An exposed β-strand edge poses a double problem for a binder. Its backbone offers hydrogen bonds to almost any strand in register, so specific recognition has to come from side chains. On this target, a Roadblock/LAMTOR2 domain-containing protein, glutamates alternate with hydrophobic residues along the strand, and a helix and further polar groups lie nearby.

Target sequence: MEQAKGFEIEISQDILDELMRSLEQLESSTDLEGTAIVSKTGLRIASSETADVTTDIYSASPATLISLGEKISHGLEQGELKDIVISGNRGYTIIVVGDADNDFMLFTNCKKGYKLGYYFHKIRKAFKEMEAVLKKIETKDIKY

Starting minibinder, 64 residues: NRIRIRQFPDGSITVYIYAEDDDDGDDKVYPVESNMSPDELAEILKKLDDDVARFILSVIASAQ

In silico complex, binder last:
């Protein structure tokens, strides 16, 4: 019998404010937009003003992609998933994942103003700084 | 403020906002449910700081 699972996040307003400032700082430094921090379960806990919060593109879709990417990377013995890139004709969508104990991912977008490596450098640097803040967020799986 | 988000297996969420309004440590809890009517939601949100209200709306939208 499968157990129903839920998820719980507890966050202080100070941490939320710090995350919001970090997202705006990232977008001010380059042409990234539509940036969000999303839990492994698809909950968006922070987003930039440029993110269209009325769509699941900034929440459930990234979580689903990461879940599938983890299955592929593990199945091909490539280790822990680090990131996913969607390269469209006009832009990149980039998702980066923290280490195994981090329940959050960073989702962001750009219009190919620079080479992909430039964006990865900016995003990885910003997310590394955010990970220290994200580790202060209490999370737990809940069995219902 | 402290904010607790509980996500249920059906995808619904409940958000608890713990406002520290006095020194006795009694927290005020504002339960917000993802299926709450717009009028009920608006009534709760106007009791909260604008940034907290904006966060709650974003989280609820992401759970839909």
């Amino acid at each position: 019998m499968e157990q129903a699972k839920g998820f719980e996040i507890e966050i202080s307003q100070d941490i939320l404010d710090e995350l919001m400032r970090s997202l705006e700082q990232l977008e001010s430094s380059t042409d990234l937009e539509g940036t969000a921090i999303v839990s492994k379960t698809g909950l968006r806990i922070a987003s930039s003003e440029t993110a269209d919060v009325t769509t699941d593109i900034y929440s459930a879709s990234p979580a689903t992609l990461i879940s599938l990417g983890e299955k592929i990377s593990h199945g091909l013995e490539q280790g822990e998933l680090k990131d996913i890139v969607i390269s469209g004709n006009r832009g990149y969508t980039i998702i980066v994942v923290g280490d195994a104990d981090n329940d959050f991912m960073l989702f962001t977008n750009c219009k190919k103003g620079y080479k992909l490596g430039y964006y990865f450098h900016k995003i990885r640097k910003a997310f590394k700084e955010m990970e220290a803040v994200l580790k202060k967020i209490e999370t737990k799986d809940i069995k219902y | 403020n402290r904010i607790r988000i509980r996500q249920f297996p059906d995808g619904s969420i409940t958000v608890y906002i713990y406002a520290e309004d006095d020194d006795d440590g009694d927290d005020k809890v504002y339960p917000v449910e993802s299926n709450m009517s717009p009028d009920e939601l608006a009534e709760i949100l106007k009791k909260l700081d604008d940034d907290v209200a904006r966060f709650i709306l974003s989280v609820i939208a992401s759970a839909q």

The binder's first strand pairs with target Phe7, Ile9 and Ile11, while its second helix lies against target Leu16, Arg44 and Ile45. All structures and binding effects described here are computed, not measured. Each trial places mutations in the best binder so far, called the template.

## Trial 1: Acids in the sheet

Arg4Glu + Ile13Glu replaces a first-strand arginine that forms salt bridges with target Glu8 and Glu10, and a second-strand isoleucine that grazes target Leu43. The pair is likely a major setback. No reliable bound arrangement emerges. Repulsion between Glu4 and the target glutamates is a plausible cause, though a charge beside Leu43 may also cost.

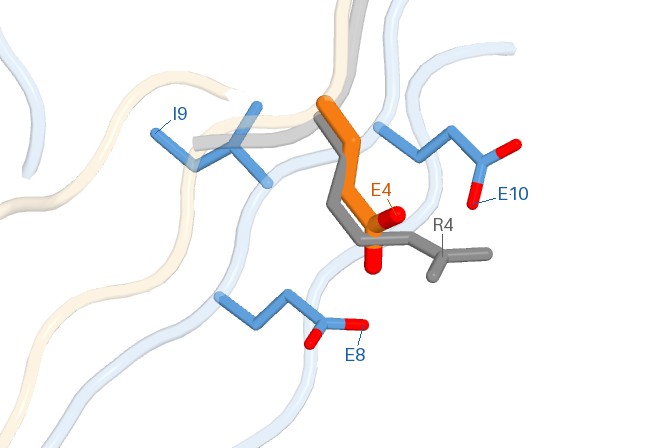
Arg4Glu overlaid on the template's pose, with the old side chain gray, the new one orange, and target Glu8, Ile9 and Glu10 blue. Only one of the repeated predictions is pictured each time, with dashes for its possible hydrogen bonds; the text follows the consensus of the predictions, so the two can differ.

## Trial 2: Strand end and helix end

Gln7Met + Pro9Gln + Ser62Tyr alters a glutamine that touches target Phe7, Thr41 and Leu43, a loop proline against target Ala4, Lys5 and Tyr144, and a helix serine hydrogen-bonded to the backbone of target Arg44. In this variant, predicted binding is weaker than in the template. Its placement is too uncertain to show which change matters.

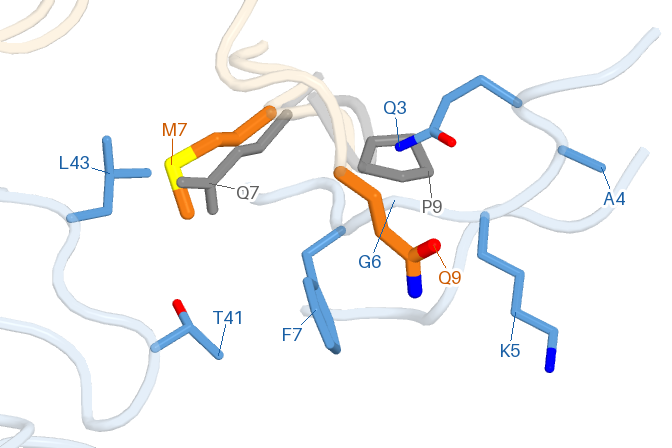
Gln7Met and Pro9Gln with target Lys5, Phe7, Thr41 and Leu43.

## Trial 3: Nonpolar groups on the pairing strand

Ile5Phe + Gln7Leu changes residues whose backbones pair with target Ile9 and Phe7, respectively. In the calculations, the combination appears to compromise binding severely. The binder finds no well-defined position. Added bulk and the loss of a polar amide may together disturb the strand's fit.

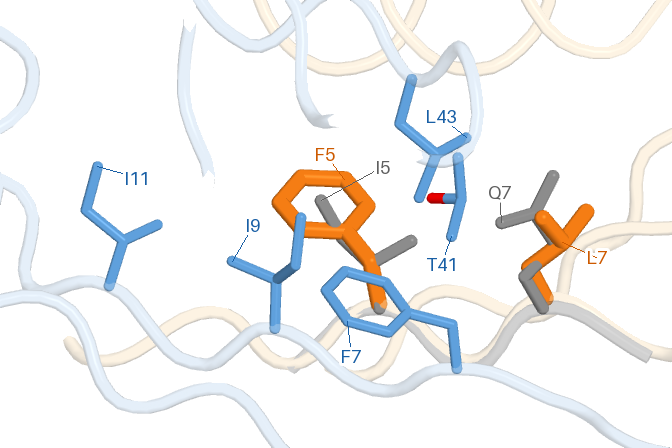
Gln7Leu and Ile5Phe among target Phe7, Ile9, Ile11, Thr41 and Leu43.

## Trial 4: Shorter side chains

Ile3Val + Asp49Ala trims a strand residue paired with target Ile11 and a loop residue hydrogen-bonded to target Gln13. There is reason to expect weaker binding. Val3 keeps the backbone pairing, but Ala49 only brushes target Leu16, Asp17 and Met20, and binder Ser58 loses a backbone hydrogen bond to target Arg44. The lost bonds or the smaller hydrophobic surface could be responsible.

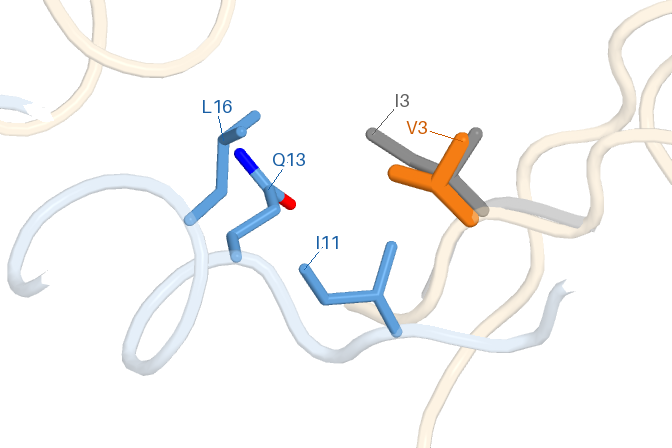
Ile3Val beside target Ile11, Gln13 and Leu16.

## Trial 5: Arginine and glycine

Gln7Arg + Ser58Gly replaces the glutamine near target Thr41 and Leu43 and a helix serine that hydrogen-bonds to target Arg44. This is likely a setback. Arg7 still reaches target Phe7 and the Thr41 backbone but leaves Leu43. Gly58 scarcely meets Arg44, and binder Ser62 no longer rests against it, suggesting a looser hold by the helix.

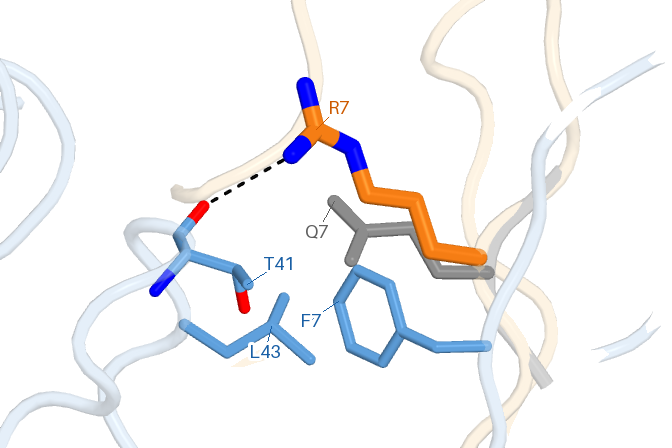
Gln7Arg with target Phe7, Thr41 and Leu43.

## Trial 6: Rings for branched chains

Ile3Tyr + Ile13His + Val52Phe puts rings where aliphatic residues adjoin target Ile11, Leu43 and Gln13, respectively. The modelled bond with the target is far weaker than in the template. No dependable complex is available to inspect, so crowding by the larger side chains remains a conjecture.

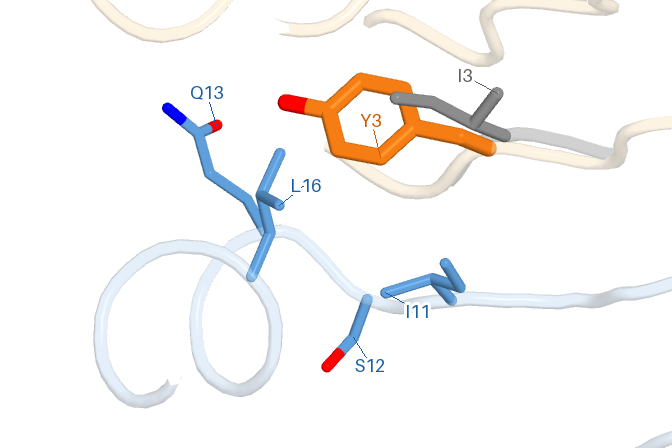
Ile3Tyr near target Ile11, Ser12, Gln13 and Leu16.

## Trial 7: Valines and a phenol

Gln7Val + Phe8Val + Phe55Tyr changes the glutamine bonded to target Thr41, its neighbor against target Tyr144, and the helix ring lying on target Leu16 and Ile45. As computed, the set appears to compromise binding. Val7 loses Thr41, Val8 retains Tyr144, and Tyr55 keeps its packing while hydrogen-bonding to the Ile45 backbone. Binder Ile5 gains packing, but Ser62 loses its bond to target Arg44. These mixed changes identify no single cause.

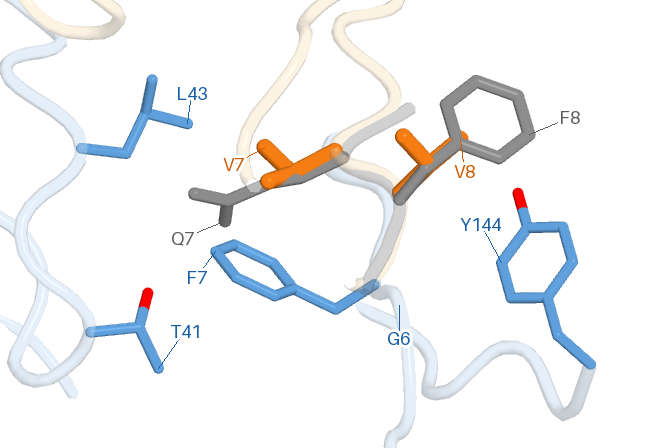
Gln7Val and Phe8Val with target Phe7, Thr41, Leu43 and Tyr144.

## Trial 8: Amides and an imidazole

Ile3Gln + Arg6Asn + Ser62His replaces the isoleucine paired with target Ile11, an arginine salt-bridged to target Glu8, and the serine at target Arg44. Binding can be expected to weaken. The new contacts cannot be assigned with confidence, although a neutral Asn6 necessarily gives up the charge pairing, which may contribute.

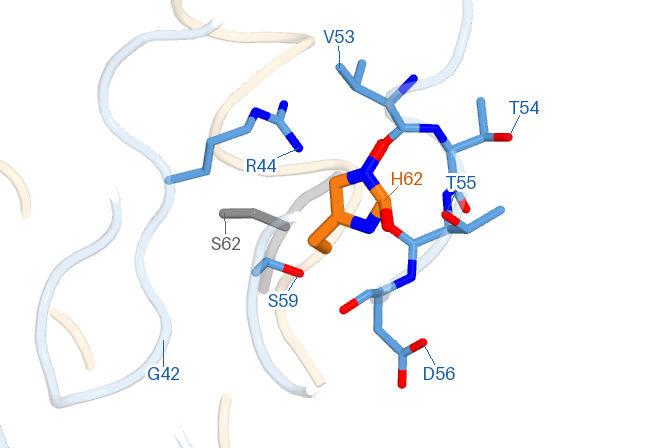
Ser62His near target Gly42, Arg44, Val53 and Ser59.

## Trial 9: Phenylalanines near the amino terminus

Asn1Phe + Ile5Phe affects the terminal residue, which hydrogen-bonds to target Gln13, and the strand partner of target Ile9. The change is likely a step back. Both backbone pairings survive, but Phe1 cannot make the side-chain hydrogen bond, Phe5 adds no packing, and binder Arg4 loses its salt bridge to target Glu8. The rings seem to return little for the polar contacts lost.

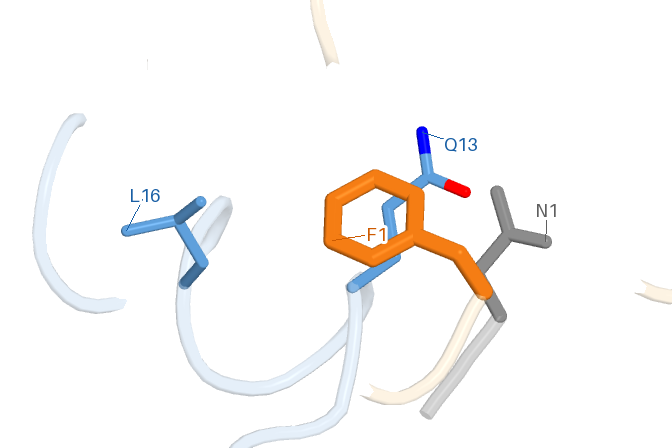
Asn1Phe beside target Gln13 and Leu16.

## Trial 10: Along the second helix

Val52Ala + Phe55Tyr + Ala63Leu alters the valine against target Gln13, the ring on target Leu16 and Ile45, and an alanine at the fringe of target Leu43. In this variant, predicted binding is much weaker than in the template. No convincing docking results. Since Tyr55 is accommodated in trial 7, suspicion falls on the other mutations or on the combination.

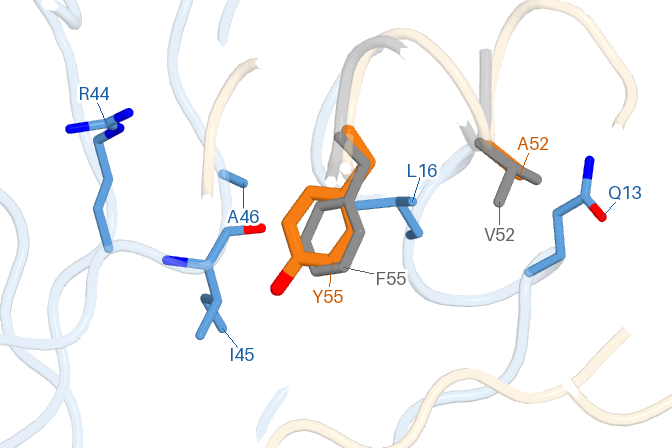
Phe55Tyr and Val52Ala with target Gln13, Leu16, Arg44 and Ile45.

## Trial 11: Lysine and glutamate

Arg4Lys + Ser62Glu exchanges the arginine bridging target Glu8 and Glu10 and the serine bonded to the backbone of target Arg44. By prediction, the pair appears to impair binding. Lys4 bridges only to Glu8, while Glu62 keeps the backbone bond, forms a salt bridge with Arg44 and touches target Ser59. The new ion pair may not repay the cost of stripping water from a carboxylate.

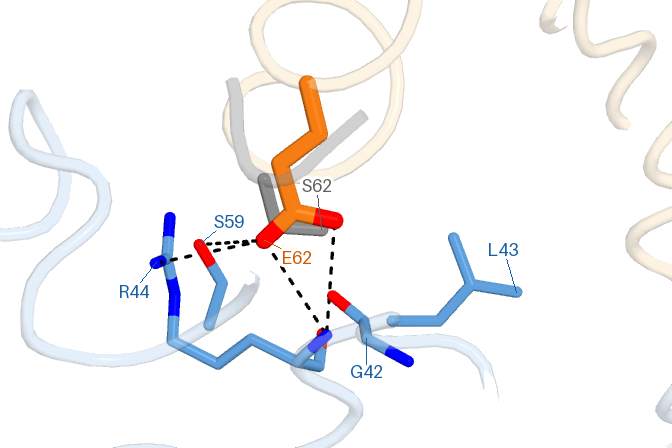
Ser62Glu among target Gly42, Leu43, Arg44 and Ser59.

## Trial 12: Lysine and tyrosine

Arg4Lys + Phe8Tyr again replaces the arginine at target Glu8 and Glu10, and adds a hydroxyl to the ring against target Tyr144. This is likely an improvement. Lys4 lies against Glu8 without a salt bridge, and Tyr8 stays on Tyr144, so the contacts do not explain the gain. The contrast with trial 11 suggests that Lys4's companion mutation matters. Both mutations enter the template.

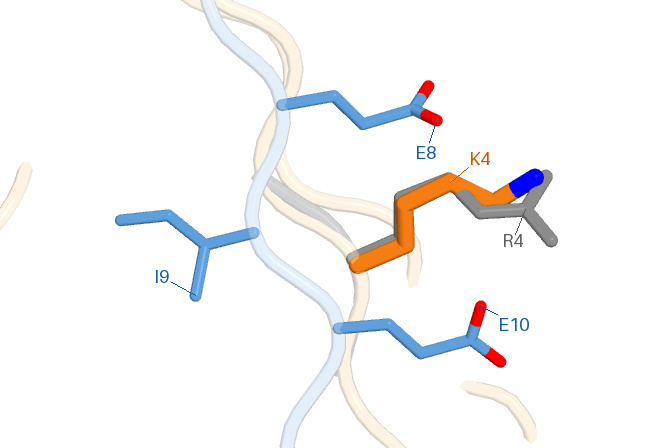
Arg4Lys opposite target Glu8, Ile9 and Glu10.

## Trial 13: An amide removed, an amide added

Gln7Leu + Asp51Asn changes the glutamine touching target Phe7, Thr41 and Leu43, and a helix aspartate close to the like charge of target Asp17. The computed bond with the target is weaker than in the template. Leu7 retains only its backbone pairing, whereas Asn51 hydrogen-bonds to Asp17 and meets target Met20. The losses at position 7 may outweigh any relief of repulsion.

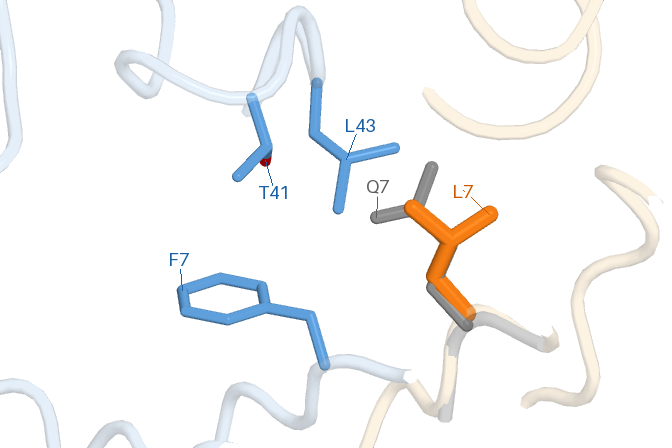
Gln7Leu with target Phe7, Thr41 and Leu43.

## Trial 14: Small residues late in the helix

Ser58Gly + Ala63Val removes a hydroxyl bonded to target Arg44 and enlarges the alanine skimming target Leu43. There is reason to expect that this weakens binding. Gly58 keeps only a backbone hydrogen bond, Val63 gains no firmer contact, and binder Ile13 loses its packing against Leu43. Both new residues also tend to favor helices less than those they replace, which may add to the cost.

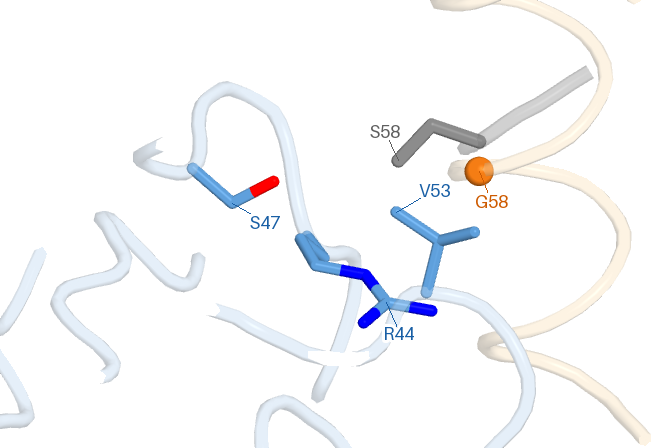
Ser58Gly near target Arg44, Ser47 and Val53.

## Trial 15: A shorter base and a larger ring

Arg6Lys + Phe55Trp replaces a salt-bridge partner of target Glu8 and the ring on target Leu16 and Ile45. The result is likely a wash, and the template stays. Lys6 merely leans on Glu8, but binder Lys4 takes up the salt bridge. Trp55 remains on Leu16 and trades packing against Ile45 for a hydrogen bond to its backbone. These exchanges plausibly cancel.

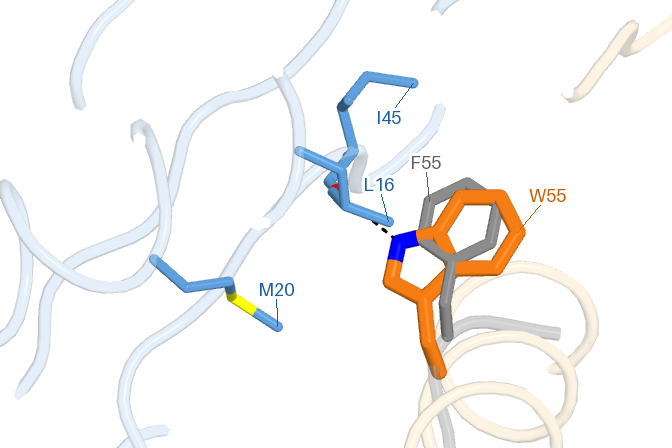
Phe55Trp with target Leu16, Met20 and Ile45.

## Trial 16: Leucine and glycine

Gln7Leu + Ser58Gly removes side chains that hydrogen-bond to target Thr41 and Arg44, respectively. In this variant, modelled binding is far weaker than in the template. Leu7 holds target Phe7 but loses Thr41 and Leu43, while Gly58 hardly reaches Arg44. Binder Arg54 and Leu57 find new contacts, apparently too little to offset the simultaneous losses on strand and helix.

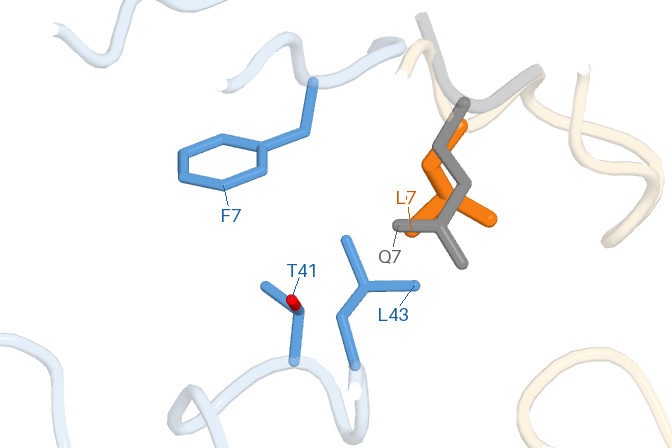
Gln7Leu beside target Phe7, Thr41 and Leu43.

## Trial 17: Tyrosines on the first strand

Arg2Tyr + Lys4Tyr replaces an arginine loosely adjoining target Glu10, Ile11 and Ser12, and the lysine against target Glu8. In the calculations, this appears to compromise binding greatly. Tyr2 settles against the arginine's former neighbors and Tyr4 shifts to Glu10. The added packing probably cannot substitute for positive charge opposite an acidic strand, which attracts even without a direct salt bridge.

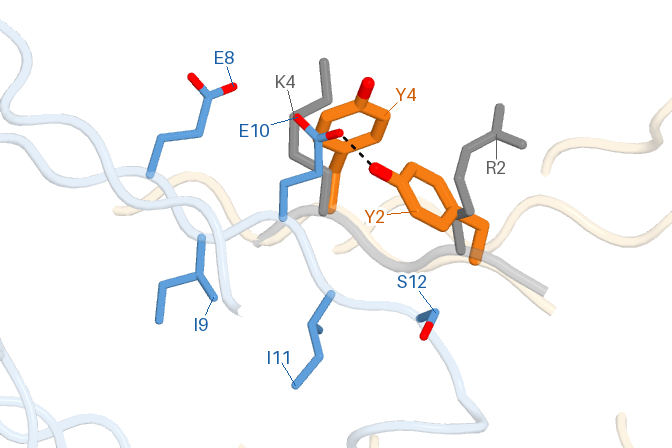
Arg2Tyr and Lys4Tyr along target Glu8 through Ser12.

## Trial 18: A loop and the start of the helix

Glu33Pro + Asp51Asn + Val52Ile changes a loop residue with no lasting target contact, the aspartate near target Asp17, and a valine that now only grazes target Gln13. There is reason to expect stronger binding, and all three mutations join the template. Asn51 hydrogen-bonds to Asp17 and lies against target Leu16 and Met20, Ile52 fits against Gln13, and Pro33 stays off the interface.

Replacing repulsion with a hydrogen bond is an attractive explanation, but no mutation is tested alone. Binder Arg2 also gains a salt bridge to target Glu138, while binder Gln7 lets go of target Thr41 and Leu43, and Tyr8 of target Tyr144.

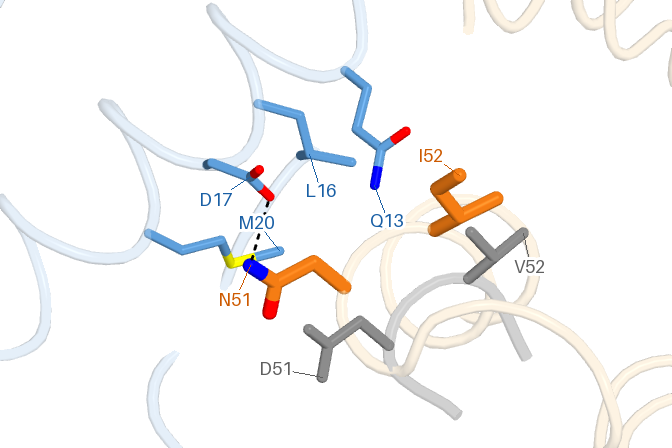
Asp51Asn and Val52Ile facing target Gln13, Leu16, Asp17 and Met20.

## Trial 19: Leucines on strand and helix

Gln7Leu + Phe55Leu replaces the glutamine now against target Gly6 and Phe7, and the ring spanning target Ile9, Ile11, Leu16 and Ile45. The pair is likely a setback. Leu7 keeps Phe7 but not Gly6, and Leu55 reaches only Leu16 and Ile45. Binder Ile3, Ile5 and Ile52 lose packing too, suggesting a less complete hydrophobic fit despite gains elsewhere.

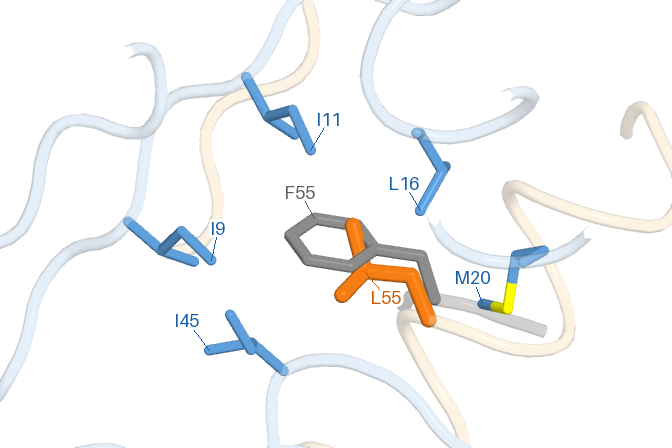
Phe55Leu among target Ile9, Ile11, Leu16, Met20 and Ile45.

## What the site asks of a binder

The best design is that of trial 18, carrying Arg4Lys + Phe8Tyr + Glu33Pro + Asp51Asn + Val52Ile. It is predicted to bind far better than the starting design, with a confidently modelled interface.

Final sequence: NRIKIRQYPDGSITVYIYAEDDDDGDDKVYPVPSNMSPDELAEILKKLDDNIARFILSVIASAQ

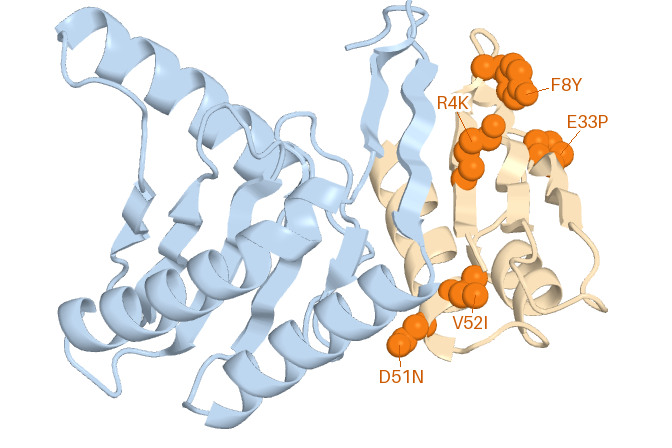
The final complex, with the target pale blue, the binder pale orange, and side chains that differ from the start as orange spheres.

The predictions favor a binder strand that pairs through positions 3, 5 and 7 and complements the target's alternating pattern. Arginine or lysine at 2, 4 and 6 faces target Glu8 and Glu10, while isoleucines at 3 and 5 meet target Ile11, Ile9 and Phe7. Glutamine is preferred at 7: every variant lacking it fares worse, although each carries other mutations and the bond to target Thr41 seems dispensable.

On the binder helix, they favor a neutral amide at 51 beside target Asp17, isoleucine at 52 against target Gln13, an aromatic ring at 55 over target Leu16 and Ile45, and serines at 58 and 62 for target Arg44. They disfavor designs that remove positive charge from the strand, put rings at 3 or 5, place glycine at 58 or enlarge 62. Because the mutations always come in groups, each of these preferences is an inference from combinations.